# Sequence changes in an antibody Fv against a cyanobacterial Nif11 domain-containing protein

## Target and site

The target was a Nif11 domain-containing protein from Synechococcales, or possibly one domain of it.

Target sequence: MGKKCTKYEKEKRILQFVQMLSKGAVNSELIRYAADEWGIGKRQAEDYLAEARQVVIDDVNHDRKVVVAEMVHMMKAVMKEGFRTGQLNSVIGAANTLSRVAKL

The site was almost entirely helical and centred on target residues Lys7 to Ser22, with Tyr33 on one side and the stretch from Glu51 to Asp63 on the other. It mixed acids (Glu11, Glu51, Asp58, Asp59, Asp63), lysines (Lys7, Lys10, Lys12) and nonpolar or aromatic side chains (Tyr8, Leu15, Val18, Met20, Val55).

The binder was an antibody Fv, numbered sequentially along each chain.

Starting Fv, VH and VL: VH: EVQLQQSGPELVRPGASMKISCKASGYRFRYHFMNWVKQSHGKNLEWIGLISPLRGITSYNQKFKGKATLTVDKSSSTAYMELLSLTSEDSAVYYCARYLVIPGNDTMFDYWGQGTTLTVSS VL: QAVVTQESALTTSPGETVTLTCRSSTGAITEGTDVNWVQEKPDHLFTGLIGGTSSRVPGVPARFSGSLIGDKAALTITGAQTEDEAIYFCALWIDDLWVFGGGTKLTVL

This is the structural model for those sequences.
């Protein structure tokens, strides 16, 4: 099959696929690249591709979580100030926003 | 712009441990290996090892196994090297260096930190 | 462990072409060998020049080129400039280890 590789070599291969995916490479290009450069077959290349796509997905999901966390902090601040000043419409609006962000 | 900012110079006693930091900016920290290099006597370079921030995969020069430990903090985009049981032979300038993985499974060292001078004396 | 050997010092003049070499004790350096070249200027200023034997780091002047000559790796500076005065290291990936050469001090007079 292909050459046996170390954990380091595997990580290099995954990162190469991540870079190629970020530039719009399609599956057939990635599989061909893996055959040409690493001497591995379609099945093993597809395994690396799945790992690379998961890296990209995790990266996107992390960015979304940061945005959500900032929204939660902002809405809590609005609610605290609304209670302090008696602006109950603002409190209810922030609570509705938190419910949507949390999918309640 | 890519920058690697290392922690400042250290004066430590023999037998102590110390940790050097390398804060990365200007690129996606998770996607690039970080290397550590020792420069002795102002000229000789020795590779210590590398770490991938993505999954914490490390590879060490066998000479530095037990001496150096490489870690990362992805939330702060910072790589760390801890040096243990320091002796005068550990006195050197230490660098972090990023490299890119390029086509053909080759690499390209492109950016280096400014260096951290470690002095081990009584 | 492999030993990587470079010229200890070379002298050139502005406008001249100079070639620095890098040899491995383990055998010929081939296209399959990952070769990097790094420049050190005063006050520990390191910058990458070449990776993958011949691929220039973005932003590095075109006068710097990497190649293989016989069984050695080579860094060629075509039309050397006074600011090219520096120490130049090669690094080879051999047996799961980056091995640095001793460095070549290039003087431009």

In the starting model, VH Arg28, Arg30 and Arg55 paired with target acids, VH Phe33 lay against Tyr8, Glu11, Lys12 and Leu15, and VL Trp93 covered Tyr8. All structures and binding effects described here were computed, not measured. Each design was compared with the parent sequence, meaning the best predicted design up to that point.

## 1. VH His32Tyr and Tyr99Asp

The paired replacements His32Tyr and Tyr99Asp seemed, by prediction, to leave affinity intact, and the parent sequence was kept. In the parent, VH His32 (CDR-H1) only brushed target Gln19, while VH Tyr99 (CDR-H3) hydrogen-bonded to and stacked against target Tyr8. Neither Tyr32 nor Asp99 held a steady contact. The loss at Tyr8 had no visible predicted cost, perhaps because other binder residues still covered that side chain.

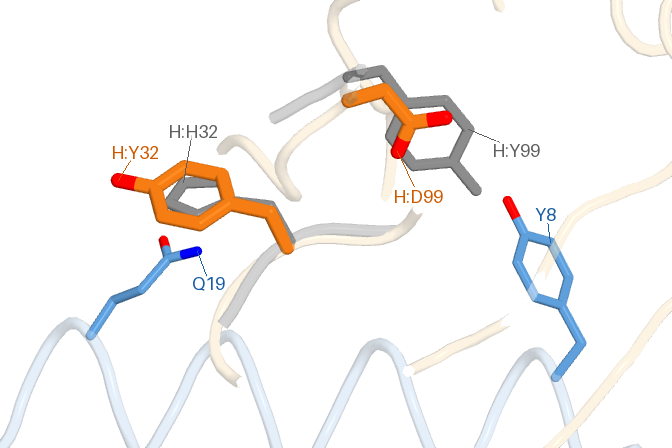
VH Tyr99Asp and His32Tyr near target Tyr8 and Gln19, with the old side chains in gray, the new ones in orange and the target in blue. Dashes in these pictures mark polar contacts in a single prediction; only those that persist from model to model count as bonds in the text.

## 2. VH Tyr31Phe, Arg55Tyr and Pro103Asp

With Tyr31Phe, Arg55Tyr and Pro103Asp in place, the binder was predicted to bind the target far less readily, and the parent sequence was kept. Before the change, VH Tyr31 (CDR-H1) packed against target Val18 and Asp59 and hydrogen-bonded to Asp59, VH Arg55 (CDR-H2) bridged Glu11 and Glu51, and VH Pro103 (CDR-H3) lightly met Gln16 and Tyr33. The model could not place the three new side chains reliably, so no contacts explain the large drop. Giving up a positive charge opposite two acids may have contributed, but the replacements were not separated.

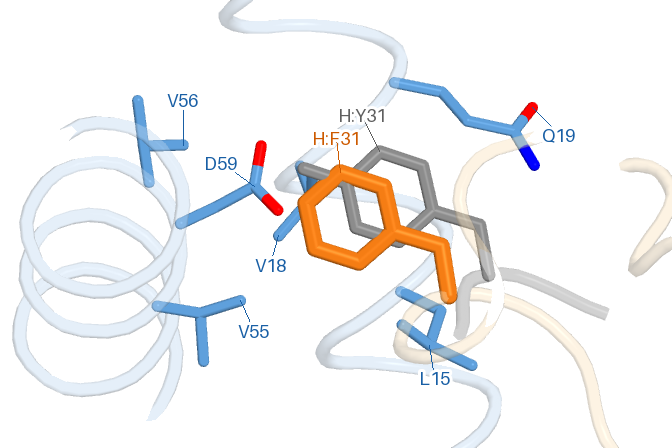
VH Tyr31Phe near target Leu15, Val18, Gln19, Val55, Val56 and Asp59.

## 3. VH Tyr99Leu

The affinity of the Tyr99Leu variant, set against the parent sequence, was predicted to come out ahead, and Leu99 was carried forward. The tyrosine's hydrogen bond and packing on target Tyr8 were reduced to a slight touch by the leucine. Elsewhere, VH Val101 gained packing on target Leu15. The local contacts therefore do not account for the gain; that new nonpolar contact is only a possible contributor.

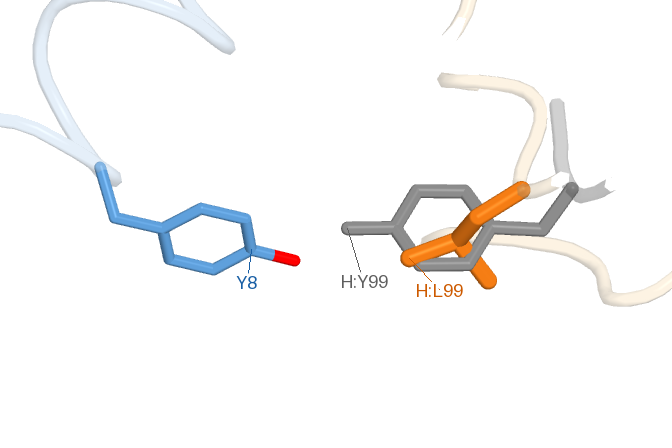
VH Tyr99Leu beside target Tyr8.

## 4. VH Tyr31Val, Ser52Met and Leu54Lys

The variant carrying Tyr31Val, Ser52Met and Leu54Lys looked, by prediction, like a worse binder than the parent sequence, which was retained. Val31 kept only faint contact with target Leu15 and Val55, losing the tyrosine's packing on Val18 and its hydrogen bond to Asp59. Met52 exchanged the serine's hydrogen bond to Glu11 for packing on Glu11 and Leu15. Lys54 left Glu11 and Val55 and formed a salt bridge with Asp58. That pairing was chemically sensible, yet it evidently did not offset the rest of the set; which replacement did the harm remains unresolved.

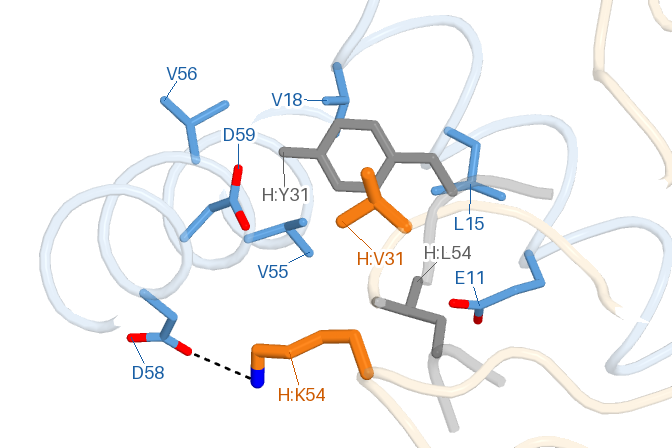
VH Tyr31Val and Leu54Lys near target Glu11, Leu15, Val18, Val55, Val56, Asp58 and Asp59.

## 5. VH Ile57Val

The single replacement Ile57Val seemed, by prediction, to leave affinity intact, and the parent sequence stood. In CDR-H2, both isoleucine and valine packed against target Lys7 and Glu11. The two side chains are similar in shape and polarity, which probably explains the unchanged result.

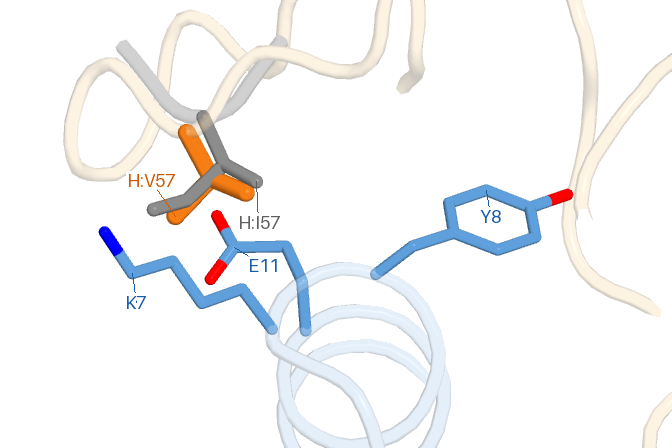
VH Ile57Val near target Lys7, Tyr8 and Glu11.

## 6. VH Gly104Lys

With Gly104Lys in CDR-H3, the binder was predicted to bind the target as before, and the parent sequence was kept. The backbone of Gly104 had hydrogen-bonded to target Tyr33; Lys104 instead formed a salt bridge with target Glu37. The new charge pairing was favourable in itself, but was probably balanced by the lost hydrogen bond.

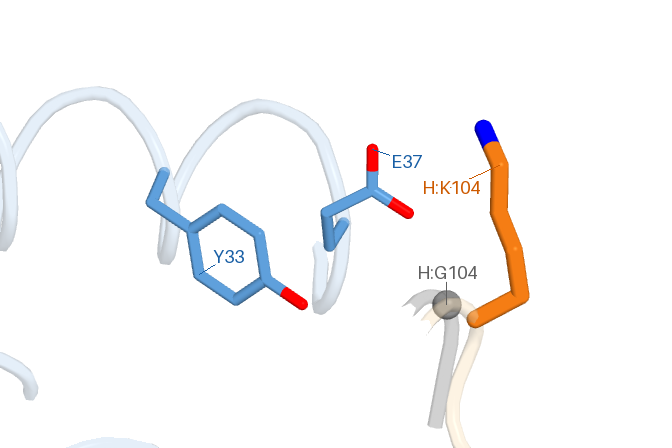
VH Gly104Lys near target Tyr33 and Glu37.

## 7. VH Asn105Pro

The affinity of the Asn105Pro variant, set against the parent sequence, was predicted to come out even, so asparagine was retained. VH Asn105 had hydrogen-bonded to target Glu9, and its backbone to Lys12; Pro105 made only slight contact with Lys12 and Glu37. In exchange, the backbones of VH Ile102 and Gly104 hydrogen-bonded to Gln16, and VH Pro103 packed on Met20. VH Arg28 lost its salt bridge with Asp63. These gains and losses may have cancelled.

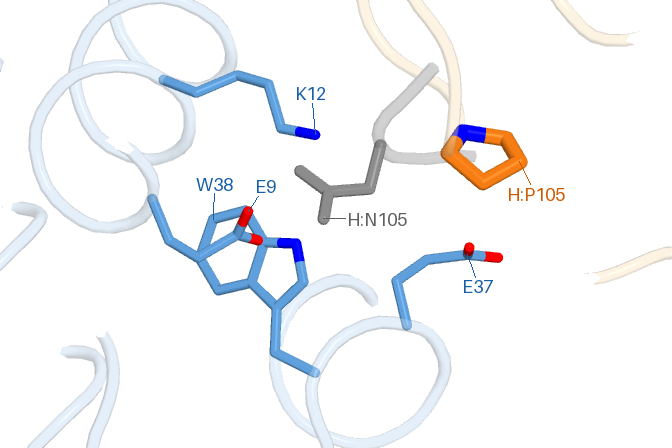
VH Asn105Pro near target Glu9, Lys12, Glu37 and Trp38.

## 8. VH Phe33Leu, Leu50Ile and Val101Thr

The variant with Phe33Leu, Leu50Ile and Val101Thr looked, by prediction, like a worse binder than the parent sequence, which was kept. Leu33 still packed on target Tyr8, Lys12 and Leu15 but lost Glu11. Ile50 remained against Tyr8, as Leu50 had been. Thr101 kept Lys12, lost Leu15 and Gln16, and hydrogen-bonded to Gln19, which the valine had reached through its backbone. Reduced nonpolar contact at 33 and 101 is a plausible cause, though the three changes were not tested apart.

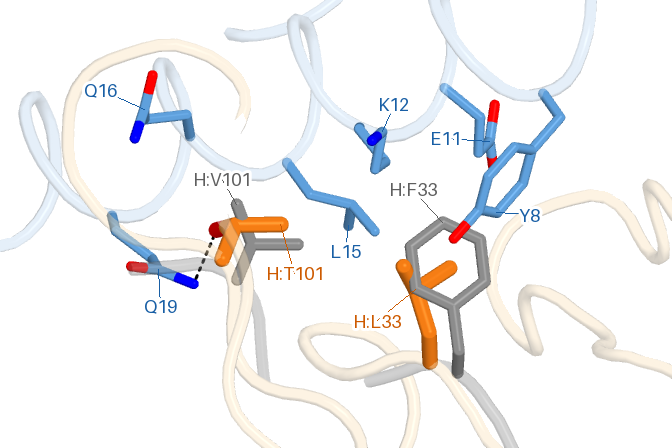
VH Phe33Leu and Val101Thr near target Tyr8, Glu11, Lys12, Leu15, Gln16 and Gln19.

## 9. VH Arg30Thr

Arg30Thr, in CDR-H1, seemed by prediction to leave affinity intact, and the parent sequence stood. The arginine's salt bridge with target Asp59 disappeared, and Thr30 only grazed Leu15. Nearby, VH Leu54 exchanged packing on Glu11 for packing on Leu15. The lost charge pairing was perhaps tolerated because VH Arg28 also faced Asp59.

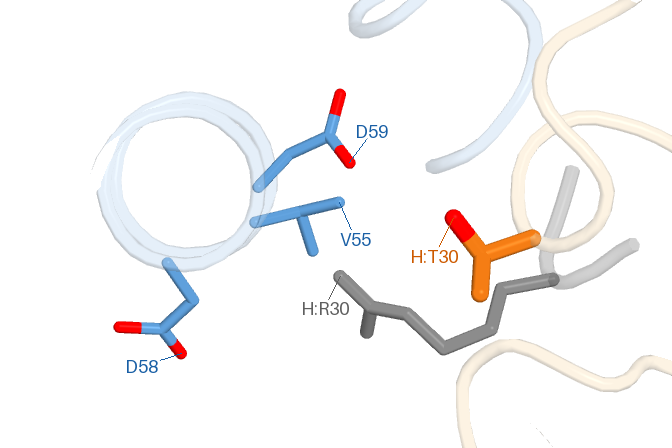
VH Arg30Thr near target Val55, Asp58 and Asp59.

## 10. VH Pro103Leu and Asp106Gly

With Pro103Leu and Asp106Gly, the binder was predicted to bind the target more readily, and both replacements were carried forward. Where Pro103 had lightly met target Gln16 and Tyr33, Leu103 packed firmly on Gln16, Met20 and Tyr33. Position 106 had no steady contact before or after. VH Asn105 lost its hydrogen bonds to Glu9 and Lys12, while the backbones of Ile102 and Gly104 gained hydrogen bonds to Gln16. The larger nonpolar contact at 103 probably helped, but a share for Gly106 cannot be excluded.

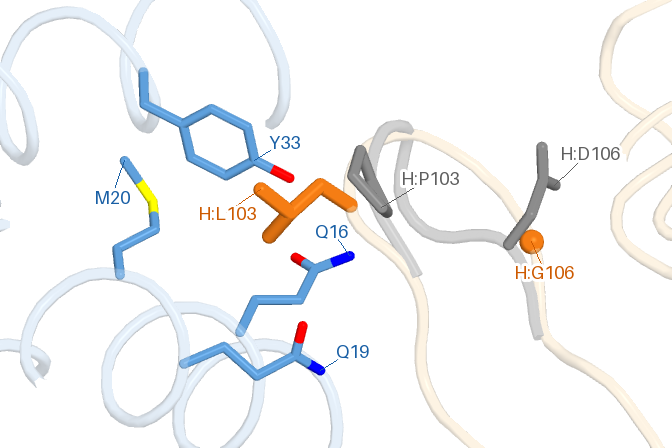
VH Pro103Leu and Asp106Gly near target Gln16, Gln19, Met20 and Tyr33.

## 11. VH Tyr31Leu and Ser52Gly

The affinity of the Tyr31Leu and Ser52Gly variant, set against the parent sequence, was predicted to come out even, and neither replacement was kept. Leu31 made only weak contact with target Leu15, Val55 and Asp59, without the tyrosine's hydrogen bond to Asp59. Gly52 lost the serine's hydrogen bond to Glu11, and VH Arg55 lost its salt bridge with the same acid. New packing by VH Arg28 on Asp59, Arg30 on His62 and Pro53 on Leu15 may have compensated.

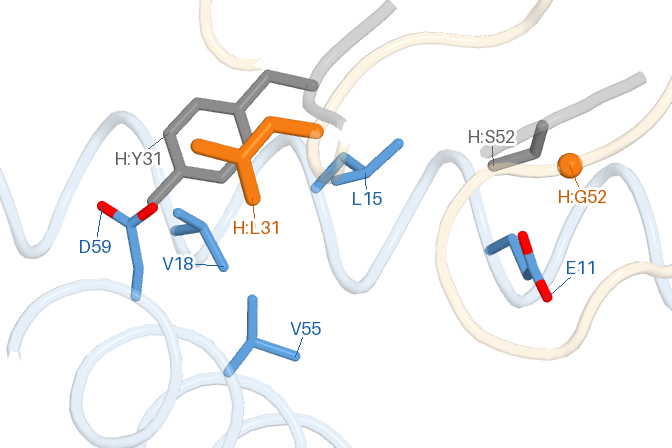
VH Tyr31Leu and Ser52Gly near target Glu11, Leu15, Val18, Val55 and Asp59.

## 12. VH Arg28Lys and Tyr31Leu

The Arg28Lys and Tyr31Leu variant looked, by prediction, like neither a better nor a worse binder than the parent sequence, which was retained. Lys28 kept the salt bridge with target Asp59 but not the one with Asp63. Leu31 gave up Val18 and Asp59 and packed on Leu15. Conserving the positive charge at 28 probably limited the loss.

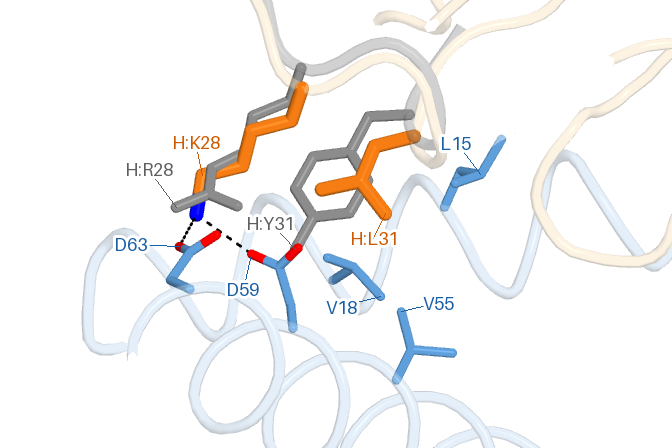
VH Tyr31Leu and Arg28Lys near target Leu15, Val18, Val55, Asp59 and Asp63.

## 13. VH Leu50Phe, Leu54Asn and Leu103Ser

Together, Leu50Phe, Leu54Asn and Leu103Ser seemed, by prediction, to diminish affinity, and the parent sequence was kept. Phe50 still packed on target Tyr8. Asn54 kept Val55, lost Glu11 and Leu15, and hydrogen-bonded to Asp58. Ser103 only touched Gln16 and Tyr33, and the backbone hydrogen bonds from Ile102 and Gly104 to Gln16 vanished. A small polar serine in place of leucine was a likely contributor, though not an isolated one.

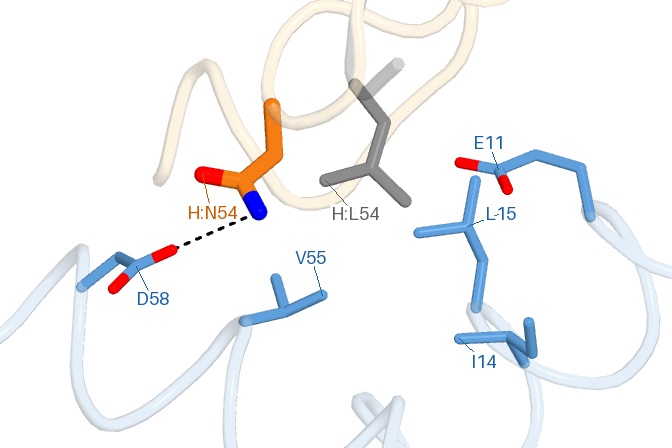
VH Leu54Asn near target Glu11, Ile14, Leu15, Val55 and Asp58.

## 14. VH Leu50Ile, Leu54Gly and Thr107Pro

With Leu50Ile, Leu54Gly and Thr107Pro, the binder was predicted to bind the target more readily, and all three were carried forward. Ile50 stayed against target Tyr8 and Pro107 against Lys12, as their predecessors had. Gly54 lost the leucine's packing on Glu11, Leu15 and Val55. In turn, VH Arg55 packed on Glu11, Arg30 on His62, and the backbone of Tyr31 hydrogen-bonded to Gln19. VH Val101 lost contacts with Lys12 and Gln19. This mixed exchange does not clearly explain the gain, and no single replacement can claim it.

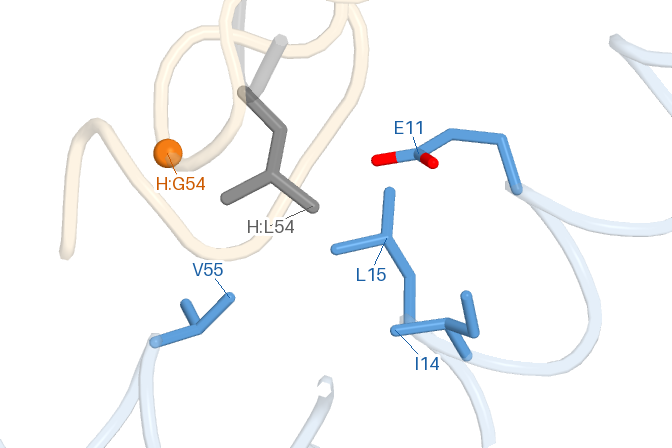
VH Leu54Gly near target Glu11, Ile14, Leu15 and Val55.

## 15. VH Ser52Thr

The affinity of the Ser52Thr variant, set against the parent sequence, was predicted to come out even, and serine was kept. Thr52 still packed on target Glu11 but lost the hydrogen bond to it, while VH Leu103 gained packing on Gln19. The side chains are both small and carry a hydroxyl, consistent with the neutral result.

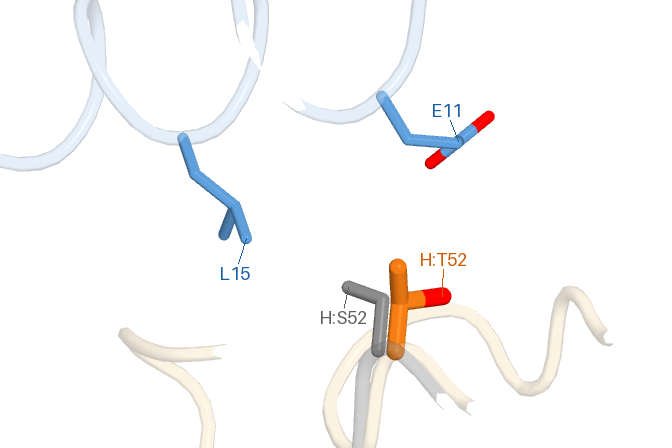
VH Ser52Thr near target Glu11 and Leu15.

## The final design

The overall best was the parent sequence left standing after the last comparison. It carried VH Leu50Ile, Leu54Gly, Tyr99Leu, Pro103Leu, Asp106Gly and Thr107Pro, and was predicted to bind far better than the starting Fv.

Final Fv, VH and VL: VH: EVQLQQSGPELVRPGASMKISCKASGYRFRYHFMNWVKQSHGKNLEWIGIISPGRGITSYNQKFKGKATLTVDKSSSTAYMELLSLTSEDSAVYYCARLLVILGNGPMFDYWGQGTTLTVSS VL: QAVVTQESALTTSPGETVTLTCRSSTGAITEGTDVNWVQEKPDHLFTGLIGGTSSRVPGVPARFSGSLIGDKAALTITGAQTEDEAIYFCALWIDDLWVFGGGTKLTVL

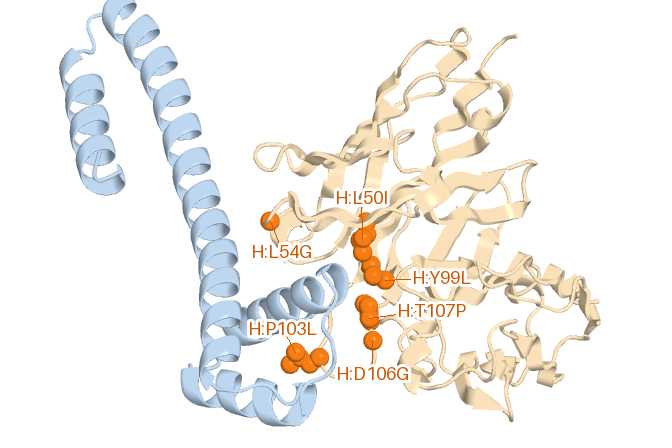
The whole final complex, with the target in pale blue, the binder in pale orange and the side chains that differ from the start as orange spheres.

## What this target wants from a binder

The predictions favoured a VH-dominated interface that matched positive charge to the target's acids and nonpolar surface to its helical core. Arg28 and Arg55 supplied charge opposite Asp59 and Asp63, and Glu11 and Glu51, respectively. Lysine at 28 was tolerated alongside Tyr31Leu, and Arg30 proved dispensable when replaced alone. Tyrosine at 55 appeared only in the set with the large predicted loss, so keeping arginine there is prudent rather than proven.

In CDR-H3, a nonpolar side chain at 103 was favoured against Gln16 and Met20: leucine belonged to an improved design, whereas aspartate and serine belonged to weakened ones. Leucine at 99 was the clearest single gain, although its contacts did not explain it. Phe33 and Val101 are best kept nonpolar, since their only replacements came in a weakened set.

Other positions were more permissive. Tyr31 made many contacts, yet leucine was accepted twice in pairs. Position 52 accepted threonine alone and glycine in a pair, and 57 accepted valine. At 54, glycine accompanied a gain, while lysine and asparagine accompanied losses despite new polar contacts with Asp58; reaching for that acid from 54 is therefore not favoured. VL Trp93 on Tyr8 and VL Asp34, paired with Lys12 in the final model, were never varied, so their importance remains open.